The target is a Streptosporangiales protein annotated as polyketide cyclase / dehydrase and lipid transport.

Target sequence: MEFEAARRMPADSAIVFQVASDVSLMDRWLPRGLHVDERGAGVLDAEGELVPEGHHEGLFRVSKEQLRVEWGGRDDPEYAGWLQVADSASGTSEITVHISLPREPDGEGPSMQQMLDWSLDRLSEEVTRRVSDAG

Starting minibinder sequence: MDIETLKELLKSGNAGLVALLFLIVFSIIYPILDKRIEEGGDEEAKKEKERLKKMWNEFWEEMKKAKQ

A model of the two together, with the target as the first chain:
Amino acid sequence: MEFEAARRMPADSAIVFQVASDVSLMDRWLPRGLHVDERGAGVLDAEGELVPEGHHEGLFRVSKEQLRVEWGGRDDPEYAGWLQVADSASGTSEITVHISLPREPDGEGPSMQQMLDWSLDRLSEEVTRRVSDAG
Amino acid sequence: MDIETLKELLKSGNAGLVALLFLIVFSIIYPILDKRIEEGGDEEAKKEKERLKKMWNEFWEEMKKAKQ
């Protein structure tokens, strides 16, 4: 299943990318077996309880040159998604987020699409605030 | 995964970023657990999948409370 959303952002692509790729809040709440490693293959590695006899590195990969983030394994586990930022009109940009899952999670609660849309709407507000603070 | 820390971060001015990062992490972990269950009926993976699903629901409930 594929989920995608795009939003216009009120800042240059480099600024939006810096905000959207900021993983500094990640390591405080990650599940057991997934940890931050900013060396080598990428930001996130999986081992231990998540992958008992294995190690998956580079599960979150950042390219500042391409303004692109990709996540999930290239071979195993299955590729899970990407985000891309591109310039649009002067002083603005567009972020696109794509998520691929074998199936949507069962049960009550939000659809993946609802949470994705909510996230990007709030991110636009946060970009505006960060640009205003930086002057 | 610490749901209480996620709840605290949602109350900061970074709720959109936090939610996006949660979606990304969820999308990485959920298929890993599914694959372990399908390949071997891994009981530990089943337990972790259920915990992750509970966190998904709790996180959404906190997002609905957030005023942004």

All structures and effects described here are computed rather than measured, with each effect drawn from a comparison of predicted interfaces.

The first mutant of the binder is L21V+F22Y+Y30F, all in helix 2, where L21 rests against target M26 and W29, F22 against target W29, and Y30 against target P105. Computed binding goes down sharply relative to the parent, the best design so far. The mutant cannot be placed reliably on the target, so its contacts are unknown. A shorter side chain at 21 or an added hydroxyl at 22 might disturb packing around target W29, but the three swaps cannot be separated.

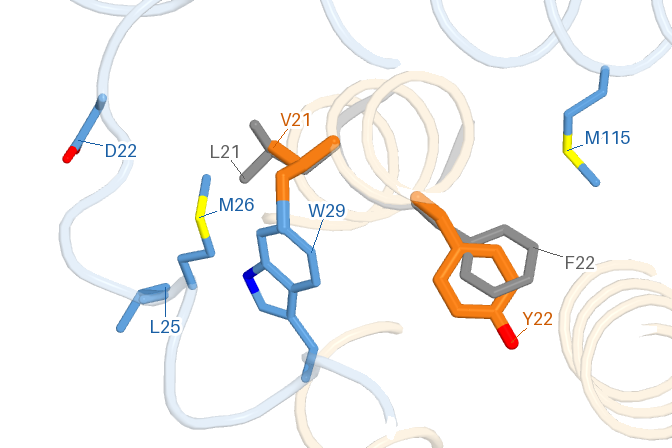
L21V and F22Y near target L25, M26, W29 and M115, with old side chains in gray, new ones in orange and target residues in blue. The close-ups each come from a single predicted structure, whose polar contacts are dashed; only those that persist from model to model count as bonds in the text.

L20R+L21R+W60L changes two helix 2 leucines, which touch target V97 and target M26 and W29 respectively, and a helix 3 tryptophan lying on target P110 and M115. Predicted affinity falls steeply, and no dependable complex emerges. Burying two positive charges among nonpolar side chains is probably costly, although the loss of the large ring may also contribute.

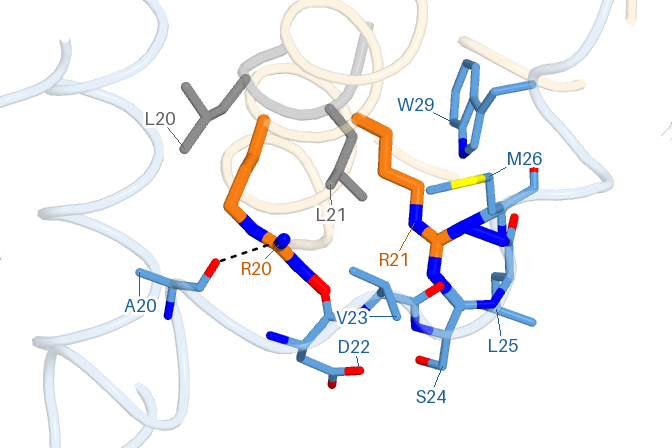
L21R and L20R, shown with target A20, D22, L25, M26 and W29.

In helix 1, L6I replaces a leucine that leans on target W29. This swap is predicted to impair binding. Isoleucine still reaches the tryptophan, but binder L21 loses its contact with target M26. Branching closer to the backbone may shift the local packing in this parent.

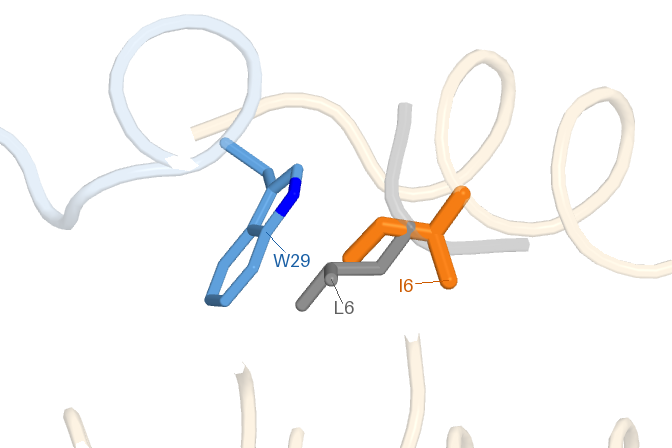
L6I beside target W29.

The mutant D2N+L20V+L23F alters D2 in helix 1, whose backbone hydrogen-bonds to that of target W29, along with L20, on target V97, and L23, which meets target M112, M115 and L116 from helix 2. Computed binding drops far below that of the parent, leaving no trustworthy pose. Valine may underfill one site while phenylalanine crowds the other, though no swap can be blamed individually.

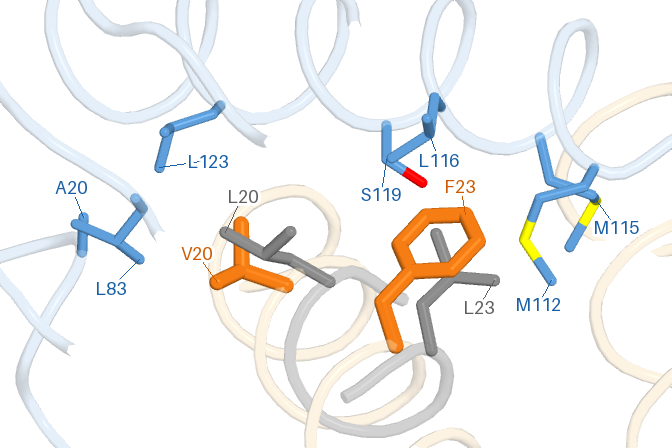
L23F and L20V among target L83, M112, M115, L116 and S119.

I24M+F26R+E38Y lies wholly in helix 2. In the parent, I24 contacts target F60 and W71, F26 contacts target P105 and M112, and E38 forms a salt bridge with target R103. The combination is predicted to impair binding severely. Methionine and arginine keep the same partners, but Y38 has no stable contact, and the hydrogen bond from the binder's G13 backbone to target R129 disappears amid other shifts in packing. One plausible cost is the charge of R26 on a nonpolar patch.

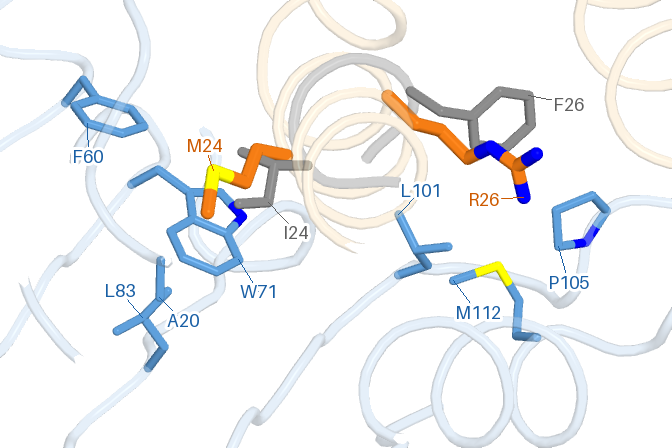
I24M and F26R with target F60, W71, P105 and M112.

The swap I28V removes one carbon from a helix 2 side chain that sits against target L59 and W71. Predicted affinity falls. Valine touches both residues still, while elsewhere binder R36 leaves target P52 and binder N57 gains a hydrogen bond to the backbone of target G109. The smaller side chain probably fills the space less completely.

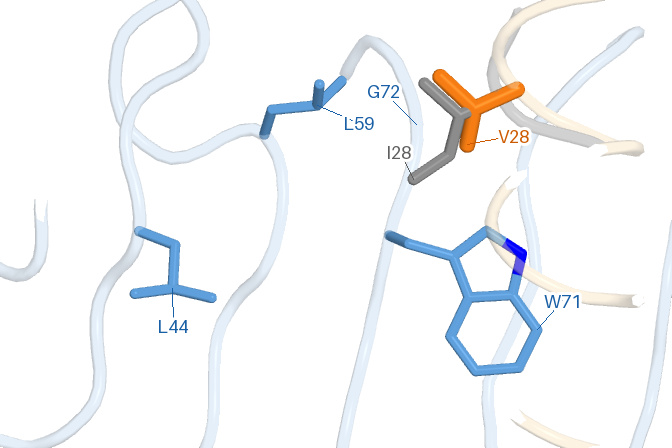
I28V near target L44, L59, W71 and G72.

W56M replaces a helix 3 tryptophan that hydrogen-bonds to the backbone of target P110 and lies against target P110, M112 and M115. Computed binding is essentially unchanged, and the parent is retained. Methionine preserves the packing without the hydrogen bond, which suggests that nonpolar coverage matters more here than the indole's polar contact.

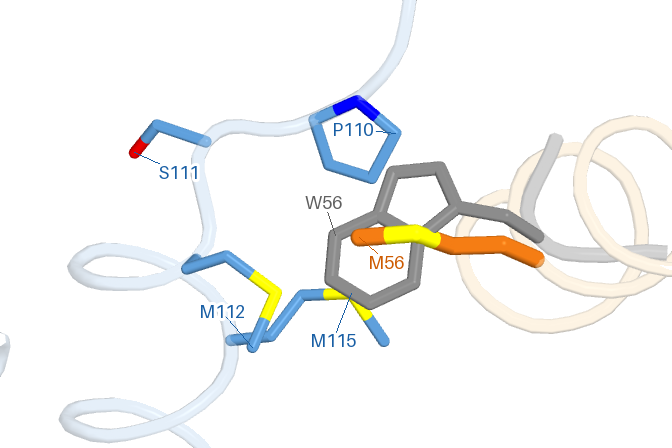
W56M against target P110, S111, M112 and M115.

In the middle of helix 2, S27F exchanges a serine that is hydrogen-bonded to target W71. The result is a large fall in predicted affinity, with no reliable placement of the binder. Phenylalanine both removes the hydroxyl and demands much more room, and either change could account for the loss.

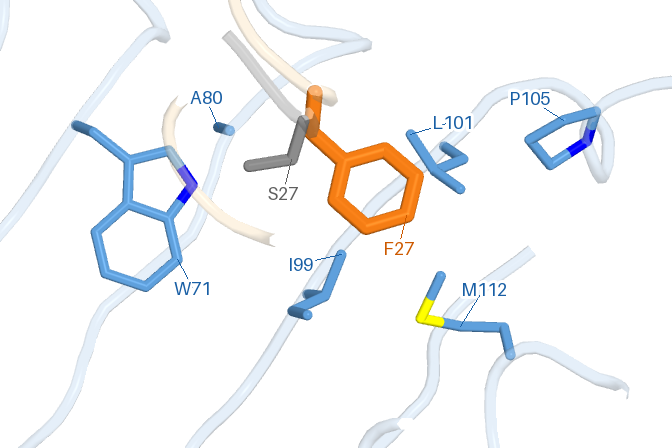
S27F with target W71, A80, I99 and L101.

Two residues along, I29Y puts an aromatic ring where isoleucine touches target P31, L34 and L50. Predicted affinity holds about level, so the swap is not kept. Tyrosine meets the same residues, and binder I32 and R36 pick up packing against target V51 and L50, respectively. This site seems to accommodate extra bulk without rewarding it.

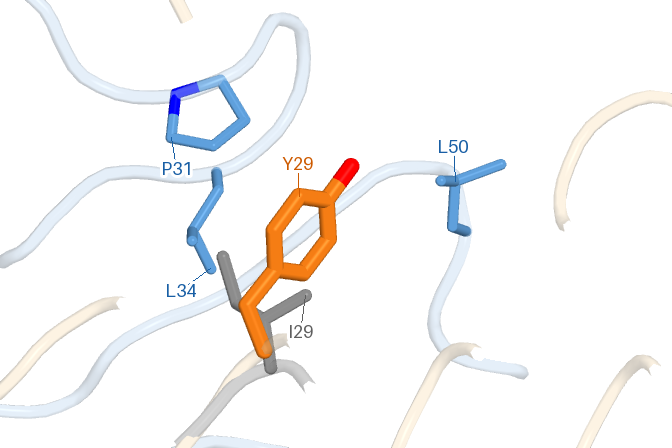
I29Y beside target P31, L34 and L50.

V18A+E48W+F59I spans helices 2 and 3. Binder V18 only grazes target L25, E48 has no lasting partner, and F59 rests on target M115. Computed binding goes up, and this mutant becomes the parent. W48 now lies across target P31, R32, G33 and L50, I59 touches target M115 and W118, and A18 just brushes target W29. The surface newly covered by tryptophan is an appealing explanation, but that swap is not tested alone.

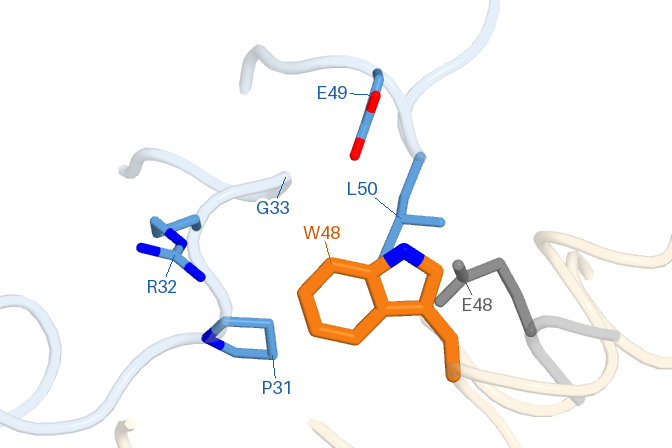
E48W with target P31, R32, G33, E49 and L50.

On the new parent, L21F enlarges a leucine in contact with target L25, M26 and W29. There is no appreciable change in computed binding, and leucine stays. The ring adds target A20 to its neighbors, while binder L17 trades target L25 for V19 and L123. A larger hydrophobic residue apparently fits, rearranging the packing for no net benefit.

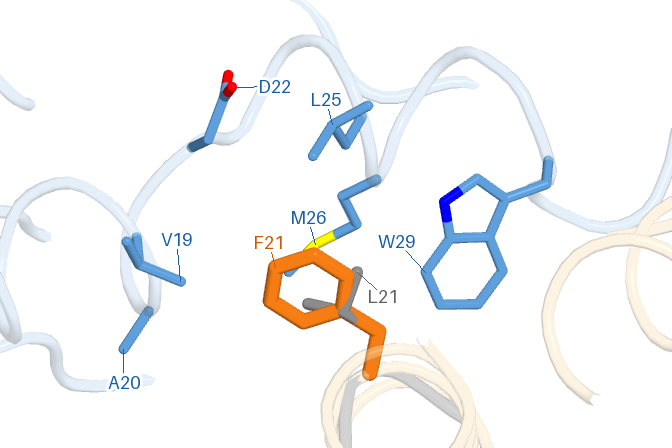
L21F among target A20, L25, M26 and W29.

The adjacent swap, F22N, replaces a ring lying against target W29 and M115. It is predicted to impair binding greatly. Asparagine retains only the tryptophan contact, and binder T5 and W56 lose touch with target W29 and S111, respectively. A small polar amide probably cannot supply the nonpolar bulk that supports this part of the complex.

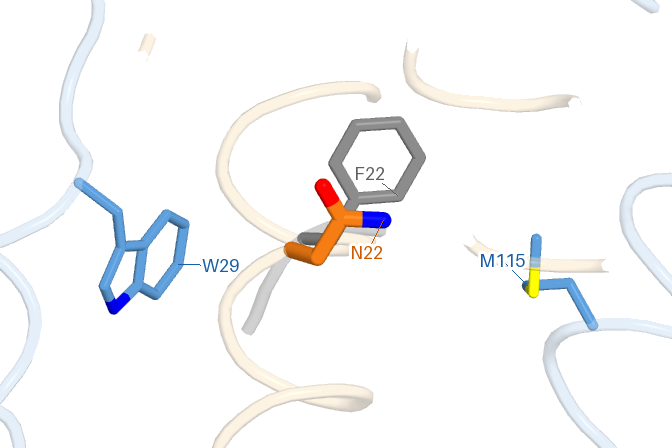
F22N with target W29 and M115.

T5S+W60F+M63L alters T5 in helix 1, which touches target R28 and W29, and two residues of helix 3: W60, along target E108, G109 and P110, and M63, against target P110, Q114, M115 and W118. Predicted affinity stays much the same, and the parent stands. S5 hydrogen-bonds to the backbone of target R28, F60 meets target P110, M115 and W118, and L63 meets target W118, S119 and R122. This face may accept several hydrophobic arrangements, although opposing effects could also cancel.

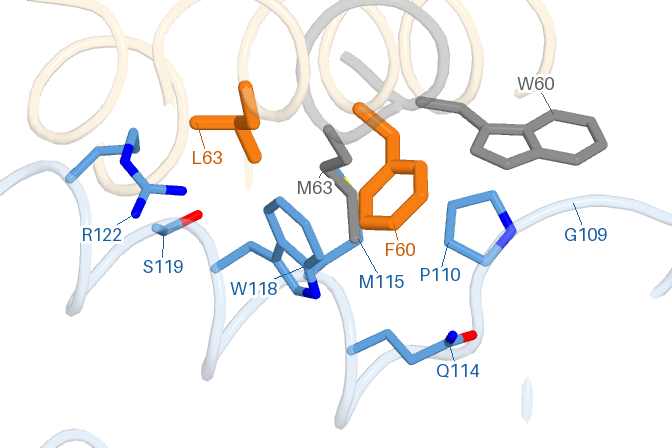
M63L and W60F near target P110, M115, W118, S119 and R122.

In F22D+R36E+I59V, the binder gives up F22, on target W29 and M115; R36, which hydrogen-bonds from helix 2 to the backbone of target E49 and L50; and I59, on target M115 and W118. Computed binding goes down drastically, and the binder's position becomes uncertain. Aspartate at 22 plausibly shares the problem of asparagine, while glutamate at 36 cannot donate arginine's hydrogen bonds and may repel target E49.

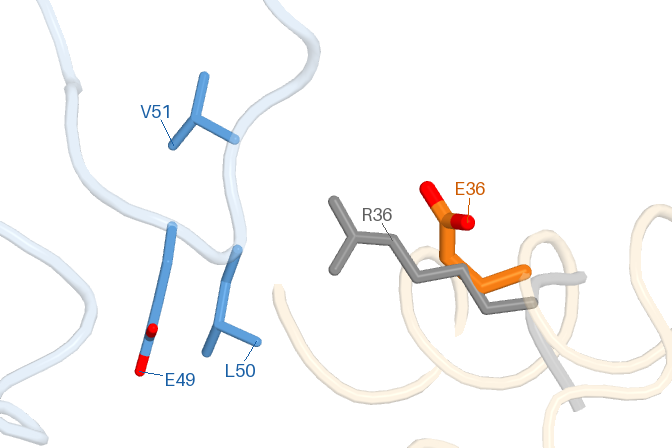
R36E laid onto the parent's pose, beside target E49, L50 and V51.

Near the start of helix 1, D2P replaces an aspartate that makes only glancing contact with target R28, W29 and L30. Predicted affinity rises, and the swap is carried forward. P2 settles against target W29, as does binder L6. Among more distant changes, binder K49 gains a salt bridge with target D106, although binder D34 also approaches that like charge. Proline is well tolerated at the beginning of a helix, and its ring probably suits the tryptophan better than a carboxylate does.

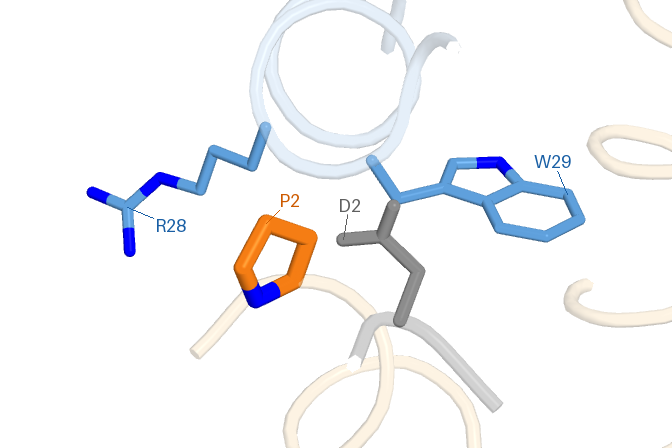
D2P near target R28 and W29, with the old binder laid onto the new pose.

The mutant L6I+A19G+P31S changes L6, on target W29, and two helix 2 residues: A19, on target S119, and P31, nestled against target Y79, L101 and P102. Computed binding goes down by a wide margin. I6 has no persistent contact, G19 scarcely reaches target S119, and S31 only skims target S100, L101 and P102. The bridge from binder K49 to target D106 is also lost. Looser packing at all three sites may be responsible, and glycine could further destabilize the helix.

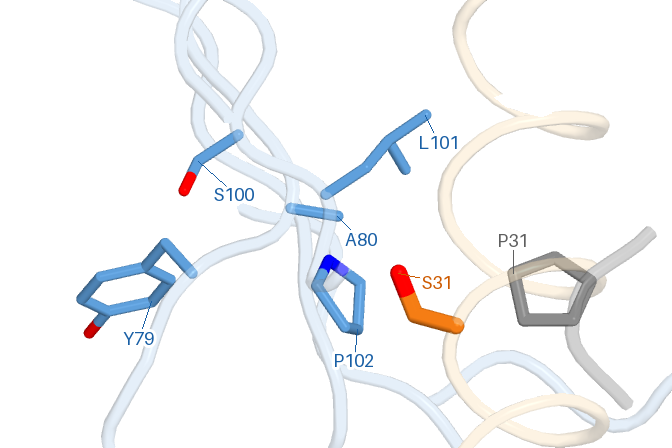
P31S with target Y79, S100, L101 and P102.

E38K reverses the charge of a helix 2 glutamate that, in this parent, hardly touches target R103. The predicted effect on binding is neutral, and the swap is not adopted. Lysine sits close to the positive arginine, and binder F22 loses contact with target W29. Position 38 is probably peripheral enough for solvent to soften the repulsion.

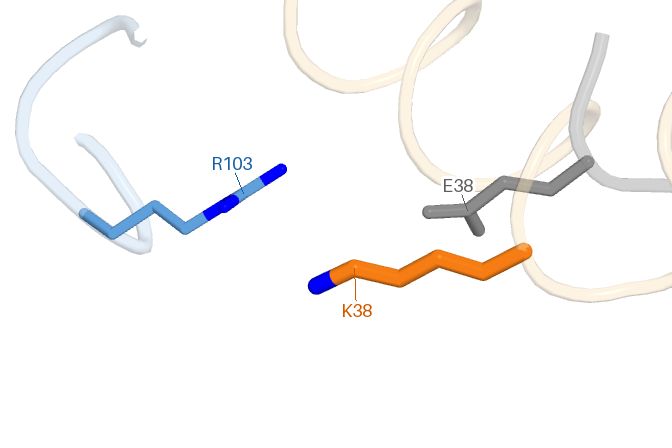
E38K beside target R103.

L6I+E44K+K67A combines the swap of L6, on target W29, with two in helix 3, where E44 lacks a stable partner and K67 lies against target W118 and R122. The mutant is predicted to improve binding and replaces the parent. Neither I6 nor K44 holds a target contact, and A67 only brushes the lysine's former partners, so the contacts do not explain the gain. Removing a positive charge near target R122 might help. Since L6I alone lowers computed binding in the starting design, its cost is either outweighed or absent here.

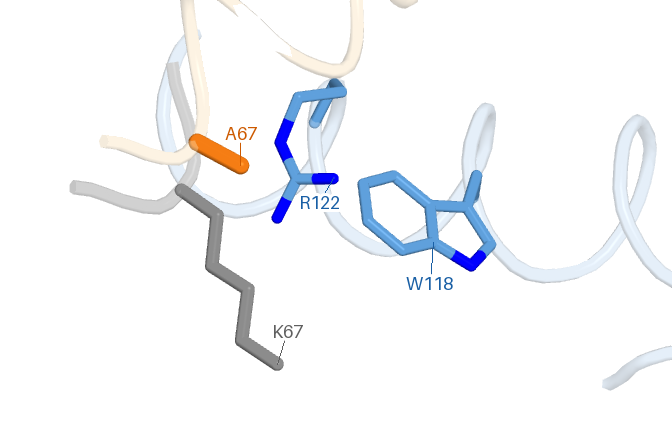
K67A with target W118 and R122.

This mutant is the best design overall, carrying D2P+L6I+V18A+E44K+E48W+F59I+K67A. Its computed binding is far above that of the starting design, and its interface is predicted with confidence.

Final sequence: MPIETIKELLKSGNAGLAALLFLIVFSIIYPILDKRIEEGGDEKAKKWKERLKKMWNEIWEEMKKAAQ

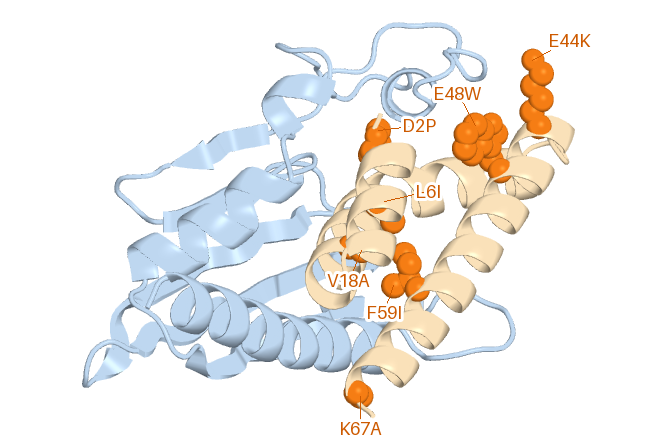
The whole final complex, with the target in pale blue, the binder in pale orange and side chains that differ from the start as orange spheres.

Against this target, the predictions favor a largely hydrophobic helix 2 as the center of the interface. Binder L20 meets target V97, L21 and V25 meet target W29, L23 and F26 cover the region around target M112, and I24 and I28 lie on target W71. Position 28 prefers isoleucine to valine, whereas 21 and 29 accept an aromatic ring without benefit. Compact residues complete the fit, with S27 hydrogen-bonded to target W71 and P31 against target L101 and P102. At the start of the helix, the backbone of binder residues 15 to 17 hydrogen-bonds to target E126. Binder F22 is worth retaining even though it has no firm target contact in the final model.

Around this center, the predictions favor proline at position 2 against target W29 and sizable nonpolar side chains on helix 3. Binder W48, which arrives with two other swaps, covers target L50, while positions 56, 59, 60 and 63 cover the surface around target P110, M115 and W118 with some freedom of identity. The clearest changes to avoid are a small polar residue at 22 and a bulky ring at 27. On the weaker evidence of combined swaps, the predictions also disfavor charges at 20, 21 or 26, an acid at 36, and trimming the side chains at 19 and 31.